# Substitutions in a nanobody designed against an ester cyclase

The target was an ester cyclase from Candidatus Bathyarchaeota archaeon.

Target sequence: MATVEVAREDVVRRQIESVGRDANVDDALYAPDAVRYDPVTAQGMKGRDAIRKWHEMIVKAFTDADSRVVSIISKGDFAAAEWAATGIHSGAFEMPMGTVGPTNRRVTLRGATFYRFNREGLIVEQYDYWDNANFAQQLGVKPLETMSRTRSVSFQWQGASVKFQA

Starting nanobody, numbered sequentially: EVQLQESGGGLVQAGGSLRLSCAASGSIANALFAGWYRQAPGKQREVVAVITRSGLPLYVDSVKGRFTISRDNAKNTVYLQMNSLKPEDTAVYYCNVDWGSRSGRSEWGKGTLVTVSS

Computed backbone of the complex, before any changes:
């Protein structure tokens, strides 16, 4: 017989380990009105469909993806996890502020994610955190290159070499 | 290498019931998730229901209250009880078991067709 905490941790593990491998499971993990925030999408994602589309893009952008839980803690309707991920940047990485074409570089990323659940055990809020400057550096994107030549003042994803329509 | 075999599909009238079974050739007790997905003609495959290692069932909205996922550890089998079937449930149903490791740790069945006539 599983406790509520064990059940929440199972969902967290599945969510983390599905990134880069299976976006379709999102429709069973998230509440319809779930929200998700991460360092690349500062405006956030509202709704399960938006979250799934983002994860679909990740599946296309990275091959040989492996995302693993390092640790999980949970209490009540909250959980937090530390994770580590790797993948080969073999497709277009599409962001709201621009697209990074494939570099064929292996990236390695560590981060933390915080979750809130509803009574049915579905994710209603998710907050992802990672070192975005380090991520950009691994992709070969120089931190300061674009600031002086674009309207990059409104773009807070530091040093990413992203093309914007001026 | 664990292999998955679905059974229980077929033709049924709207409002009827079917029970799908997914028999594994080896242990699924340590699987992180077991679940059922479906693919209707002309559509992308979608998740229907999953059951976690700890036994938590999770469903998509369109099947809540009508479908029940369960597992029998002694038989290494995952079930999907489908009640109050509707024509829009018509699809090929696939069993999936995911042990949560990288490549080679996710297995799929070949699928079983469910057709719901109006």
């Amino acid at each position: 017989m599983a406790t509520v905490e064990v059940a929440r941790e199972d969902v967290v593990r599945r969510q983390i380990e599905s990134v880069g491998r299976d976006a379709n499971v999102d429709d069973a993990l998230y509440a319809p009105d779930a929200v998700r925030y991460d360092p690349v999408t500062a405006q956030g994602m509202k709704g399960r469909d938006a979250i799934r589309k983002w994860h679909e893009m990740i599946v296309k952008a990275f091959t040989d993806a492996d995302s693993r839980v390092v640790s999980i803690i949970s209490k009540g309707d909250f959980a937090a996890a530390e994770w580590a991920a790797t993948g080969i940047h073999s497709g277009a990485f599409e962001m709201p502020m621009g697209t990074v074409g494939p570099t064929n570089r292996r990236v390695t990323l560590r981060g933390a994610t915080f979750y809130r659940f509803n009574r049915e055990g579905l994710i209603v809020e998710q907050y992802d955190y990672w070192d975005n400057a380090n991520f950009a550096q691994q992709l070969g994107v120089k931190p300061l290159e674009t600031m002086s030549r674009t309207r990059s003042v409104s773009f807070q994803w530091q040093g990413a070499s992203v093309k914007f329509q001026a | 290498e664990v292999q998955l075999q679905e059974s229980g599909g077929g033709l049924v009238q709207a409002g009827g019931s079917l029970r799908l079974s997914c028999a594994a050739s080896g242990s699924i007790a340590n699987a992180l998730f077991a679940g059922w997905y479906r693919q209707a003609p002309g559509k992308q495959r979608e998740v229907v229901a999953v059951i976690t290692r700890s036994g938590l069932p999770l469903y998509v909205d369109s099947v809540k209250g009508r479908f029940t996922i369960s597992r029998d550890n002694a038989k290494n089998t995952v079930y999907l009880q489908m009640n109050s079937l509707k024509p829009e449930d018509t699809a090929v149903y696939y069993c999936n078991v995911d042990w949560g490791s990288r490549s080679g740790r996710s297995e799929w069945g070949k699928g079983t067709l469910v057709t719901v006539s109006s």

All structures and all gains or losses in binding were computed, and none was checked by experiment.

## Trial 1: L58V, G100N and R102Y

Together, L58V, G100N and R102Y were predicted to weaken binding greatly relative to the starting nanobody, which remained the baseline. In CDR3, R102 had formed a salt bridge with target D66, although it also lay near the like-charged target R68. Binder residues L58 and G100 had only grazed the surface. Tyrosine could not have kept that salt bridge, but the variant had no reliable pose, so the cause stayed open.

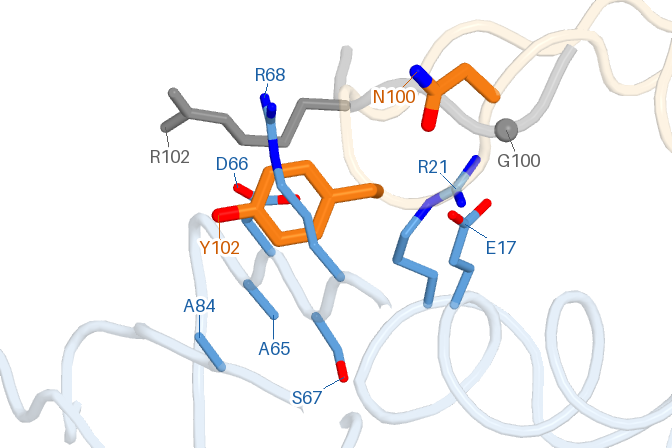
R102Y and G100N are laid onto the baseline pose, with old side chains gray, new ones orange and target residues, including E17, D66 and R68, blue. Here and below, any dashes link polar atoms that lie close in one sampled model; a bond that most other predictions lack is treated as absent in the text.

## Trial 2: L32S, T52H and L58K

The combination of L32S, T52H and L58K ranked far worse and was dropped. In the baseline, L32 of CDR1 rested against target R13 and R14, and T52 of CDR2 against target D10. Lysine at 58 may have been ill suited to the nearby nonpolar target residues V11, L29 and L122, but the variant could not be placed with confidence.

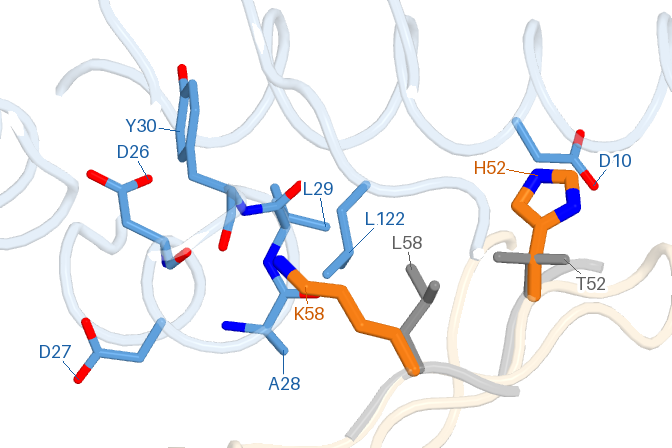
L58K and T52H are overlaid on the baseline pose near target D10, A28, L29 and L122.

## Trial 3: F33L, T52L and G100Y

Predicted affinity fell sharply with F33L, T52L and G100Y, and the baseline stood. The ring of F33 in CDR1 had lain against target V11, R14 and L29. Shrinking it while enlarging two other side chains may have spoiled the fit, though no dependable pose was available to show this.

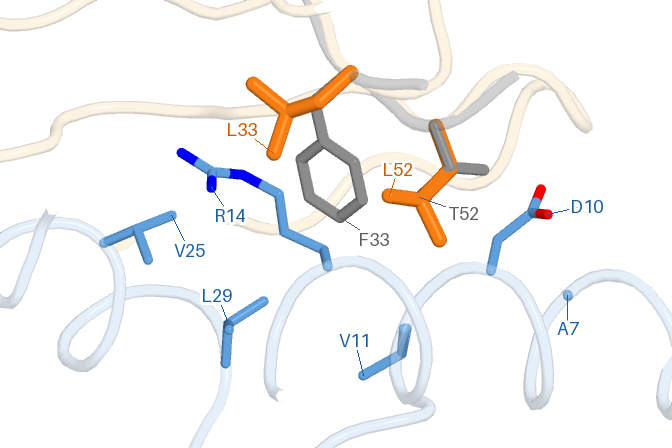
F33L and T52L are shown on the baseline pose with target D10, V11, R14 and L29.

## Trial 4: F33Y

F33Y left predicted binding about the same and was not adopted. Y33 still lay against target R14 and added a hydrogen bond to its backbone, but gave up target V11 and L29. Elsewhere, binder Y37 and S101 gained contacts, while L32 lost its packing and R53 its salt bridge to target D10. The gains and losses apparently cancelled.

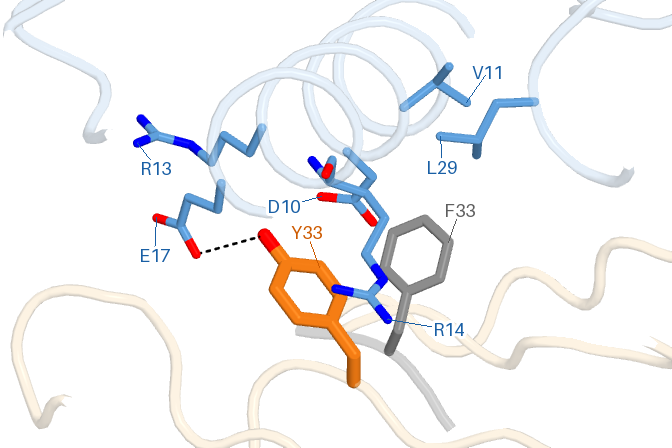
F33Y is shown among target V11, R13, R14 and L29.

## Trial 5: T52I

On its own, T52I was predicted to destabilize the complex severely, so threonine stayed. T52 had sat against the acidic target D10, and the variant yielded no trustworthy pose. Isoleucine is branched like threonine but is larger and lacks the hydroxyl, suggesting that the space beside this carboxylate suited a small polar group. That reading also fitted the earlier histidine and leucine variants.

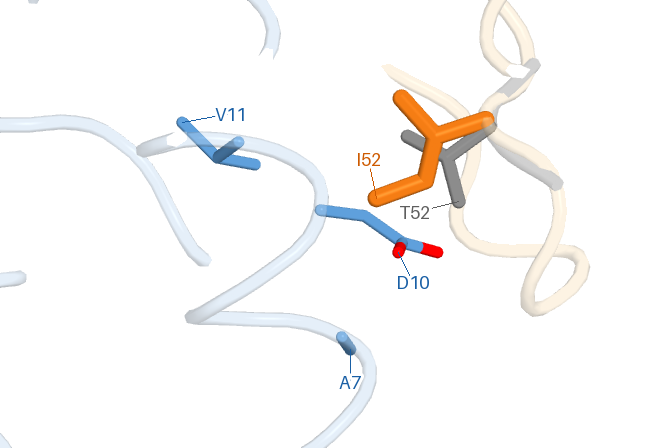
T52I is laid onto the baseline pose beside target A7, D10 and V11.

## Trial 6: L32H

L32H was predicted to strengthen binding, and this variant became the baseline. Where leucine had leaned on target R13 and R14, histidine formed a hydrogen bond with target E17. A polar ring probably suited this highly charged helix better than a hydrocarbon did.

Other contacts shifted too. Binder F33 gained packing against target R13 and lost it against L29, while binder Y37 settled against target D22 and N24. Binder R53 lost its salt bridge to target D10 but also escaped the like charge of target R13.

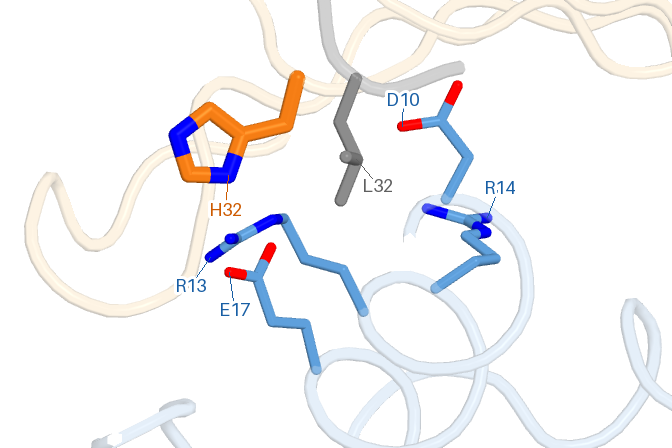
L32H is shown with target D10, R13, R14 and E17.

## Trial 7: H32L, A34L and R53L

Introducing H32L, A34L and R53L was predicted to diminish binding greatly, and none was kept. Returning to leucine at 32 removed the group that bonded to target E17. Neither A34 nor R53 had held a steady target contact in the baseline, and without a credible pose their roles were unclear.

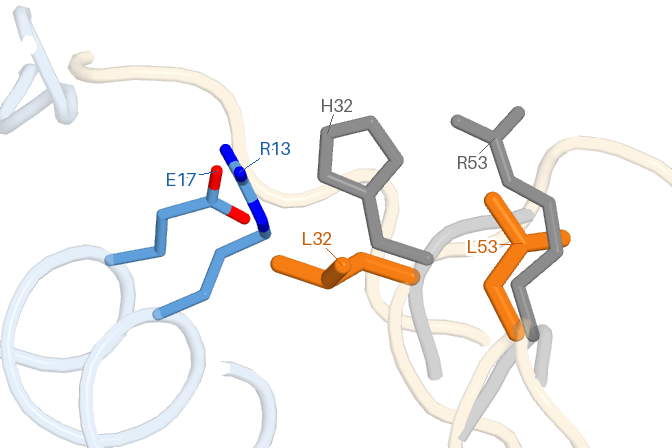
H32L and R53L are overlaid on the baseline pose near target R13 and E17.

## Trial 8: H32L, R53L and S106T

With H32L, R53L and S106T, the design ranked far worse and was set aside. S106 in CDR3 had only brushed target R21. Again the hydrogen-bonding partner of target E17 was gone, and again the pose was uncertain. Because the starting nanobody had formed a modelled interface with L32, that reversion was probably not the whole explanation.

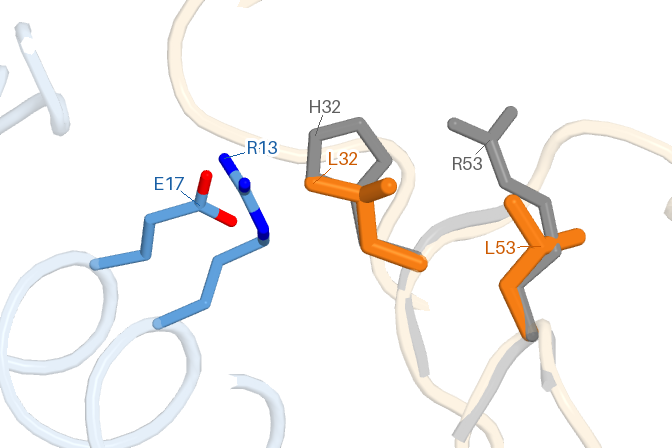
H32L and R53L from this variant appear on the baseline pose with target R13 and E17.

## Trial 9: S54A, Y59L and G104S

S54A, Y59L and G104S brought a large decrease in predicted affinity, leaving the baseline unchanged. S54 in CDR2 had hydrogen-bonded to target D10. Alanine made a backbone hydrogen bond there and nestled against target V6 and A7. Position 59 lost a faint contact with target A28, and position 104 had no steady contact in either design. Losing the serine hydroxyl may have mattered, but its effect was not isolated.

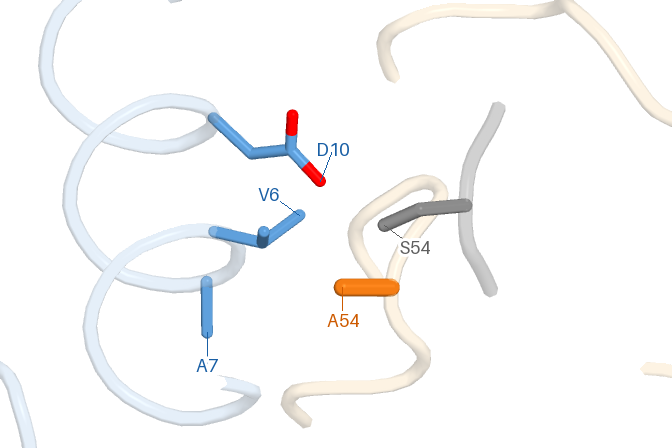
S54A is shown beside target V6, A7 and D10.

## Trial 10: R53K, S54H and R102H

R53K, S54H and R102H were predicted to boost binding, and all three joined H32 in the baseline. H54 kept a hydrogen bond to target D10 and added packing against target V6 and D10. H102 only skimmed target D66, but it replaced a positive charge that had sat near target R68. K53, like the arginine before it, had no steady partner. Fuller packing and reduced repulsion were both plausible reasons, and the trial could not separate them.

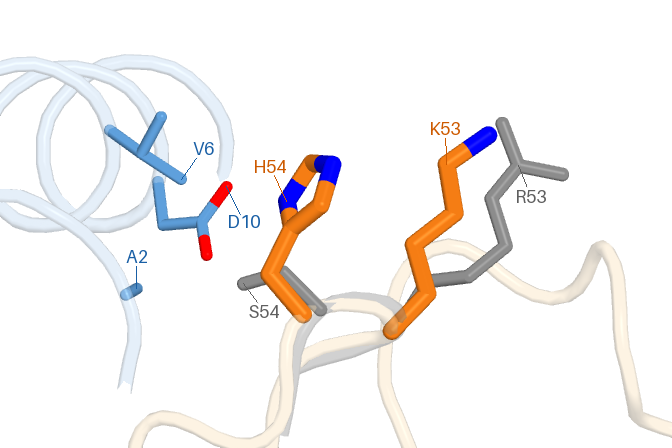
S54H and R53K are shown with target A2, V6 and D10.

## Trial 11: F33Q, L58D and R105S

The set F33Q, L58D and R105S was predicted to destabilize the complex greatly and was discarded. In the baseline, F33 lay against target R13 and R14, L58 pressed on target V11, and R105 just reached target R21. Making two hydrophobic contact residues polar or charged may have cost their packing, although the variant's own pose was unresolved.

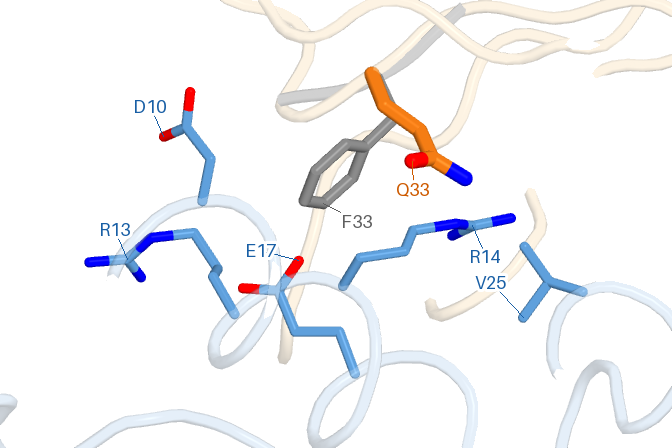
F33Q is laid onto the baseline pose among target D10, R13, R14 and E17.

## Trial 12: F33W, N96F and R105Y

A variant carrying F33W, N96F and R105Y ranked far worse, so the baseline held. W33 lay against target R14 and L29 instead of R13 and R14. In CDR3, F96 made only the glancing contact with target R14 that asparagine had made, and Y105 lost the light touch on target R21. These modest shifts did not explain so large a drop.

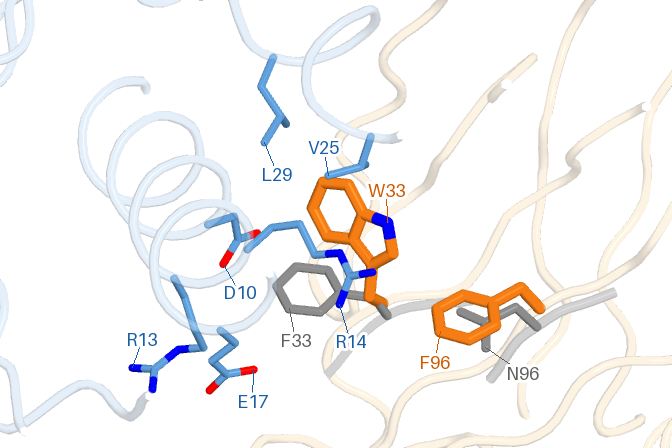
F33W and N96F are shown near target R13, R14, V25 and L29.

## Trial 13: H32L, K53L and H54S

Binding was predicted to weaken sharply with H32L, K53L and H54S, which were not carried forward. The substitutions removed one histidine that engaged target R13 and E17 and another that engaged target V6 and D10. No reliable pose emerged, as in the other variants with leucine at both 32 and 53. Leucine at 53 may therefore have carried its own cost, but it was never tested alone.

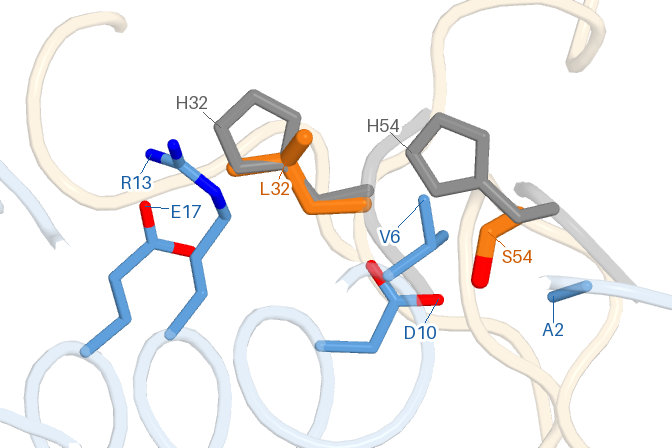
H54S and H32L are overlaid on the baseline pose with target V6, D10, R13 and E17.

## Trial 14: L58Q

Predicted affinity decreased greatly with L58Q, and leucine was retained. L58 had packed against target V11, whereas glutamine made only marginal contact with target V11, A28, L29, G121 and L122. This nonpolar patch probably offered an amide little in return for the water it would have to shed. The lysine and aspartate variants were consistent with that view, though both had carried other substitutions.

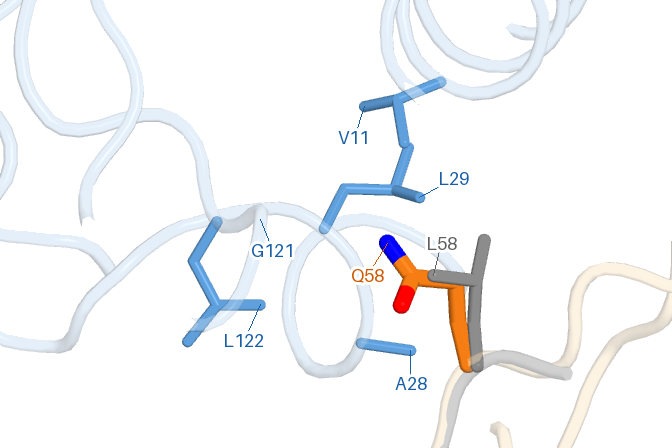
L58Q is shown with target V11, A28, L29, G121 and L122.

## Trial 15: H54R, L56G and S101L

Combined, H54R, L56G and S101L were predicted to diminish binding severely, and the baseline stayed in place. R54 kept the packing against target V6 and D10 and formed a salt bridge with D10. Binder L101 reached target R68, and binder V60 gained target A28. However, G56 lost leucine's contact with target A7, and binder F33 lost target R13. The missing packing or a more flexible CDR2 may have outweighed the new contacts.

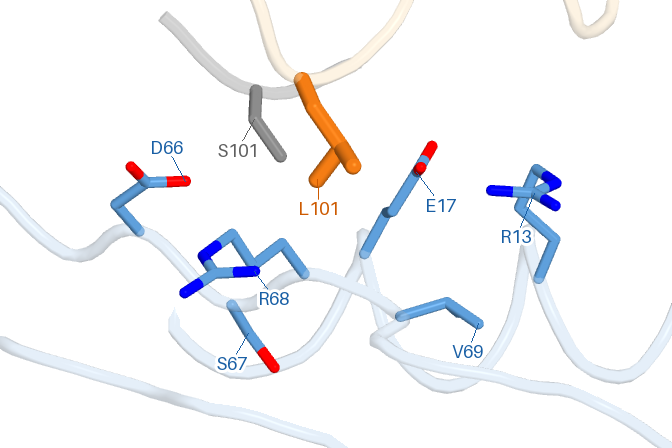
S101L is shown near target E17, D66, S67 and R68.

## Trial 16: Y59W

Y59W ranked worse and was not kept. Both tyrosine and tryptophan lay at the fringe of target D27 and A28, so the contacts did not account for the difference.

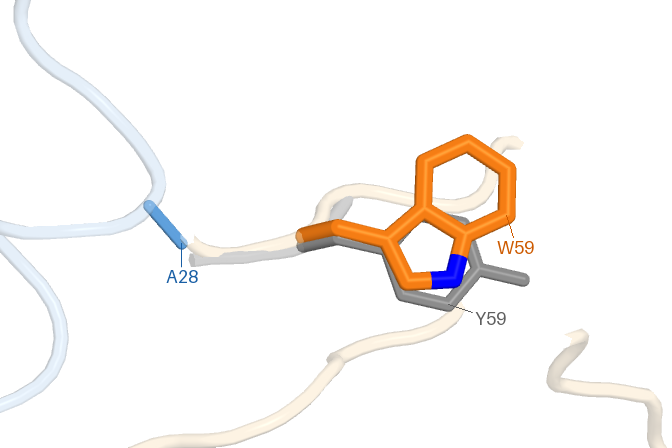
Y59W is shown beside target A28.

## The design with L32H, R53K, S54H and R102H

The best design came from trial 10. It ranked far better than the starting nanobody, and its interface was predicted with confidence.

Final sequence: EVQLQESGGGLVQAGGSLRLSCAASGSIANAHFAGWYRQAPGKQREVVAVITKHGLPLYVDSVKGRFTISRDNAKNTVYLQMNSLKPEDTAVYYCNVDWGSHSGRSEWGKGTLVTVSS

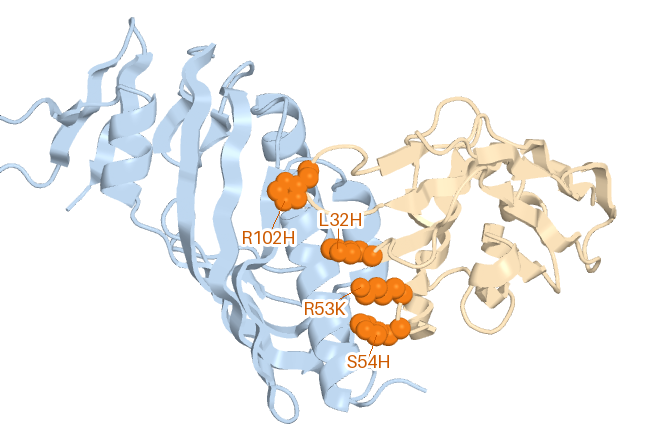
The whole complex is shown with the target pale blue, the nanobody pale orange and the side chains of L32H, R53K, S54H and R102H as orange spheres.

## What the predictions favored

The predictions favored a binder that matched both the charged and the nonpolar parts of the target helix running from V6 to E17. In CDR1, that meant histidine at 32 to hydrogen-bond with target E17, and phenylalanine at 33 against target R13 and R14, with tyrosine ranking about equally. In CDR2, it meant a small polar threonine at 52 beside target D10 and a hydrophobic leucine at 58 against target V11. A ring that both packed and hydrogen-bonded at 54, leucine at 56 against target A7, and histidine in place of arginine at 102 were supported only by combined substitutions.

Several untested binder residues also carried the modelled interface. In the framework, Y37 hydrogen-bonded to target R14 and D22, R45 made a backbone hydrogen bond with target N24, and V47 and V60 supplied nonpolar packing around target D27. Acidic side chains met target arginines, with D61 pairing with R48, and D98 with R14 and R21.

The clearest things to avoid were isoleucine at 52, glutamine at 58 and, less severely, tryptophan at 59. Leucine at both 32 and 53 was also disfavored every time it appeared. Overall, the predictions favored polar partners for target D10 and E17, with the surrounding hydrophobic packing preserved.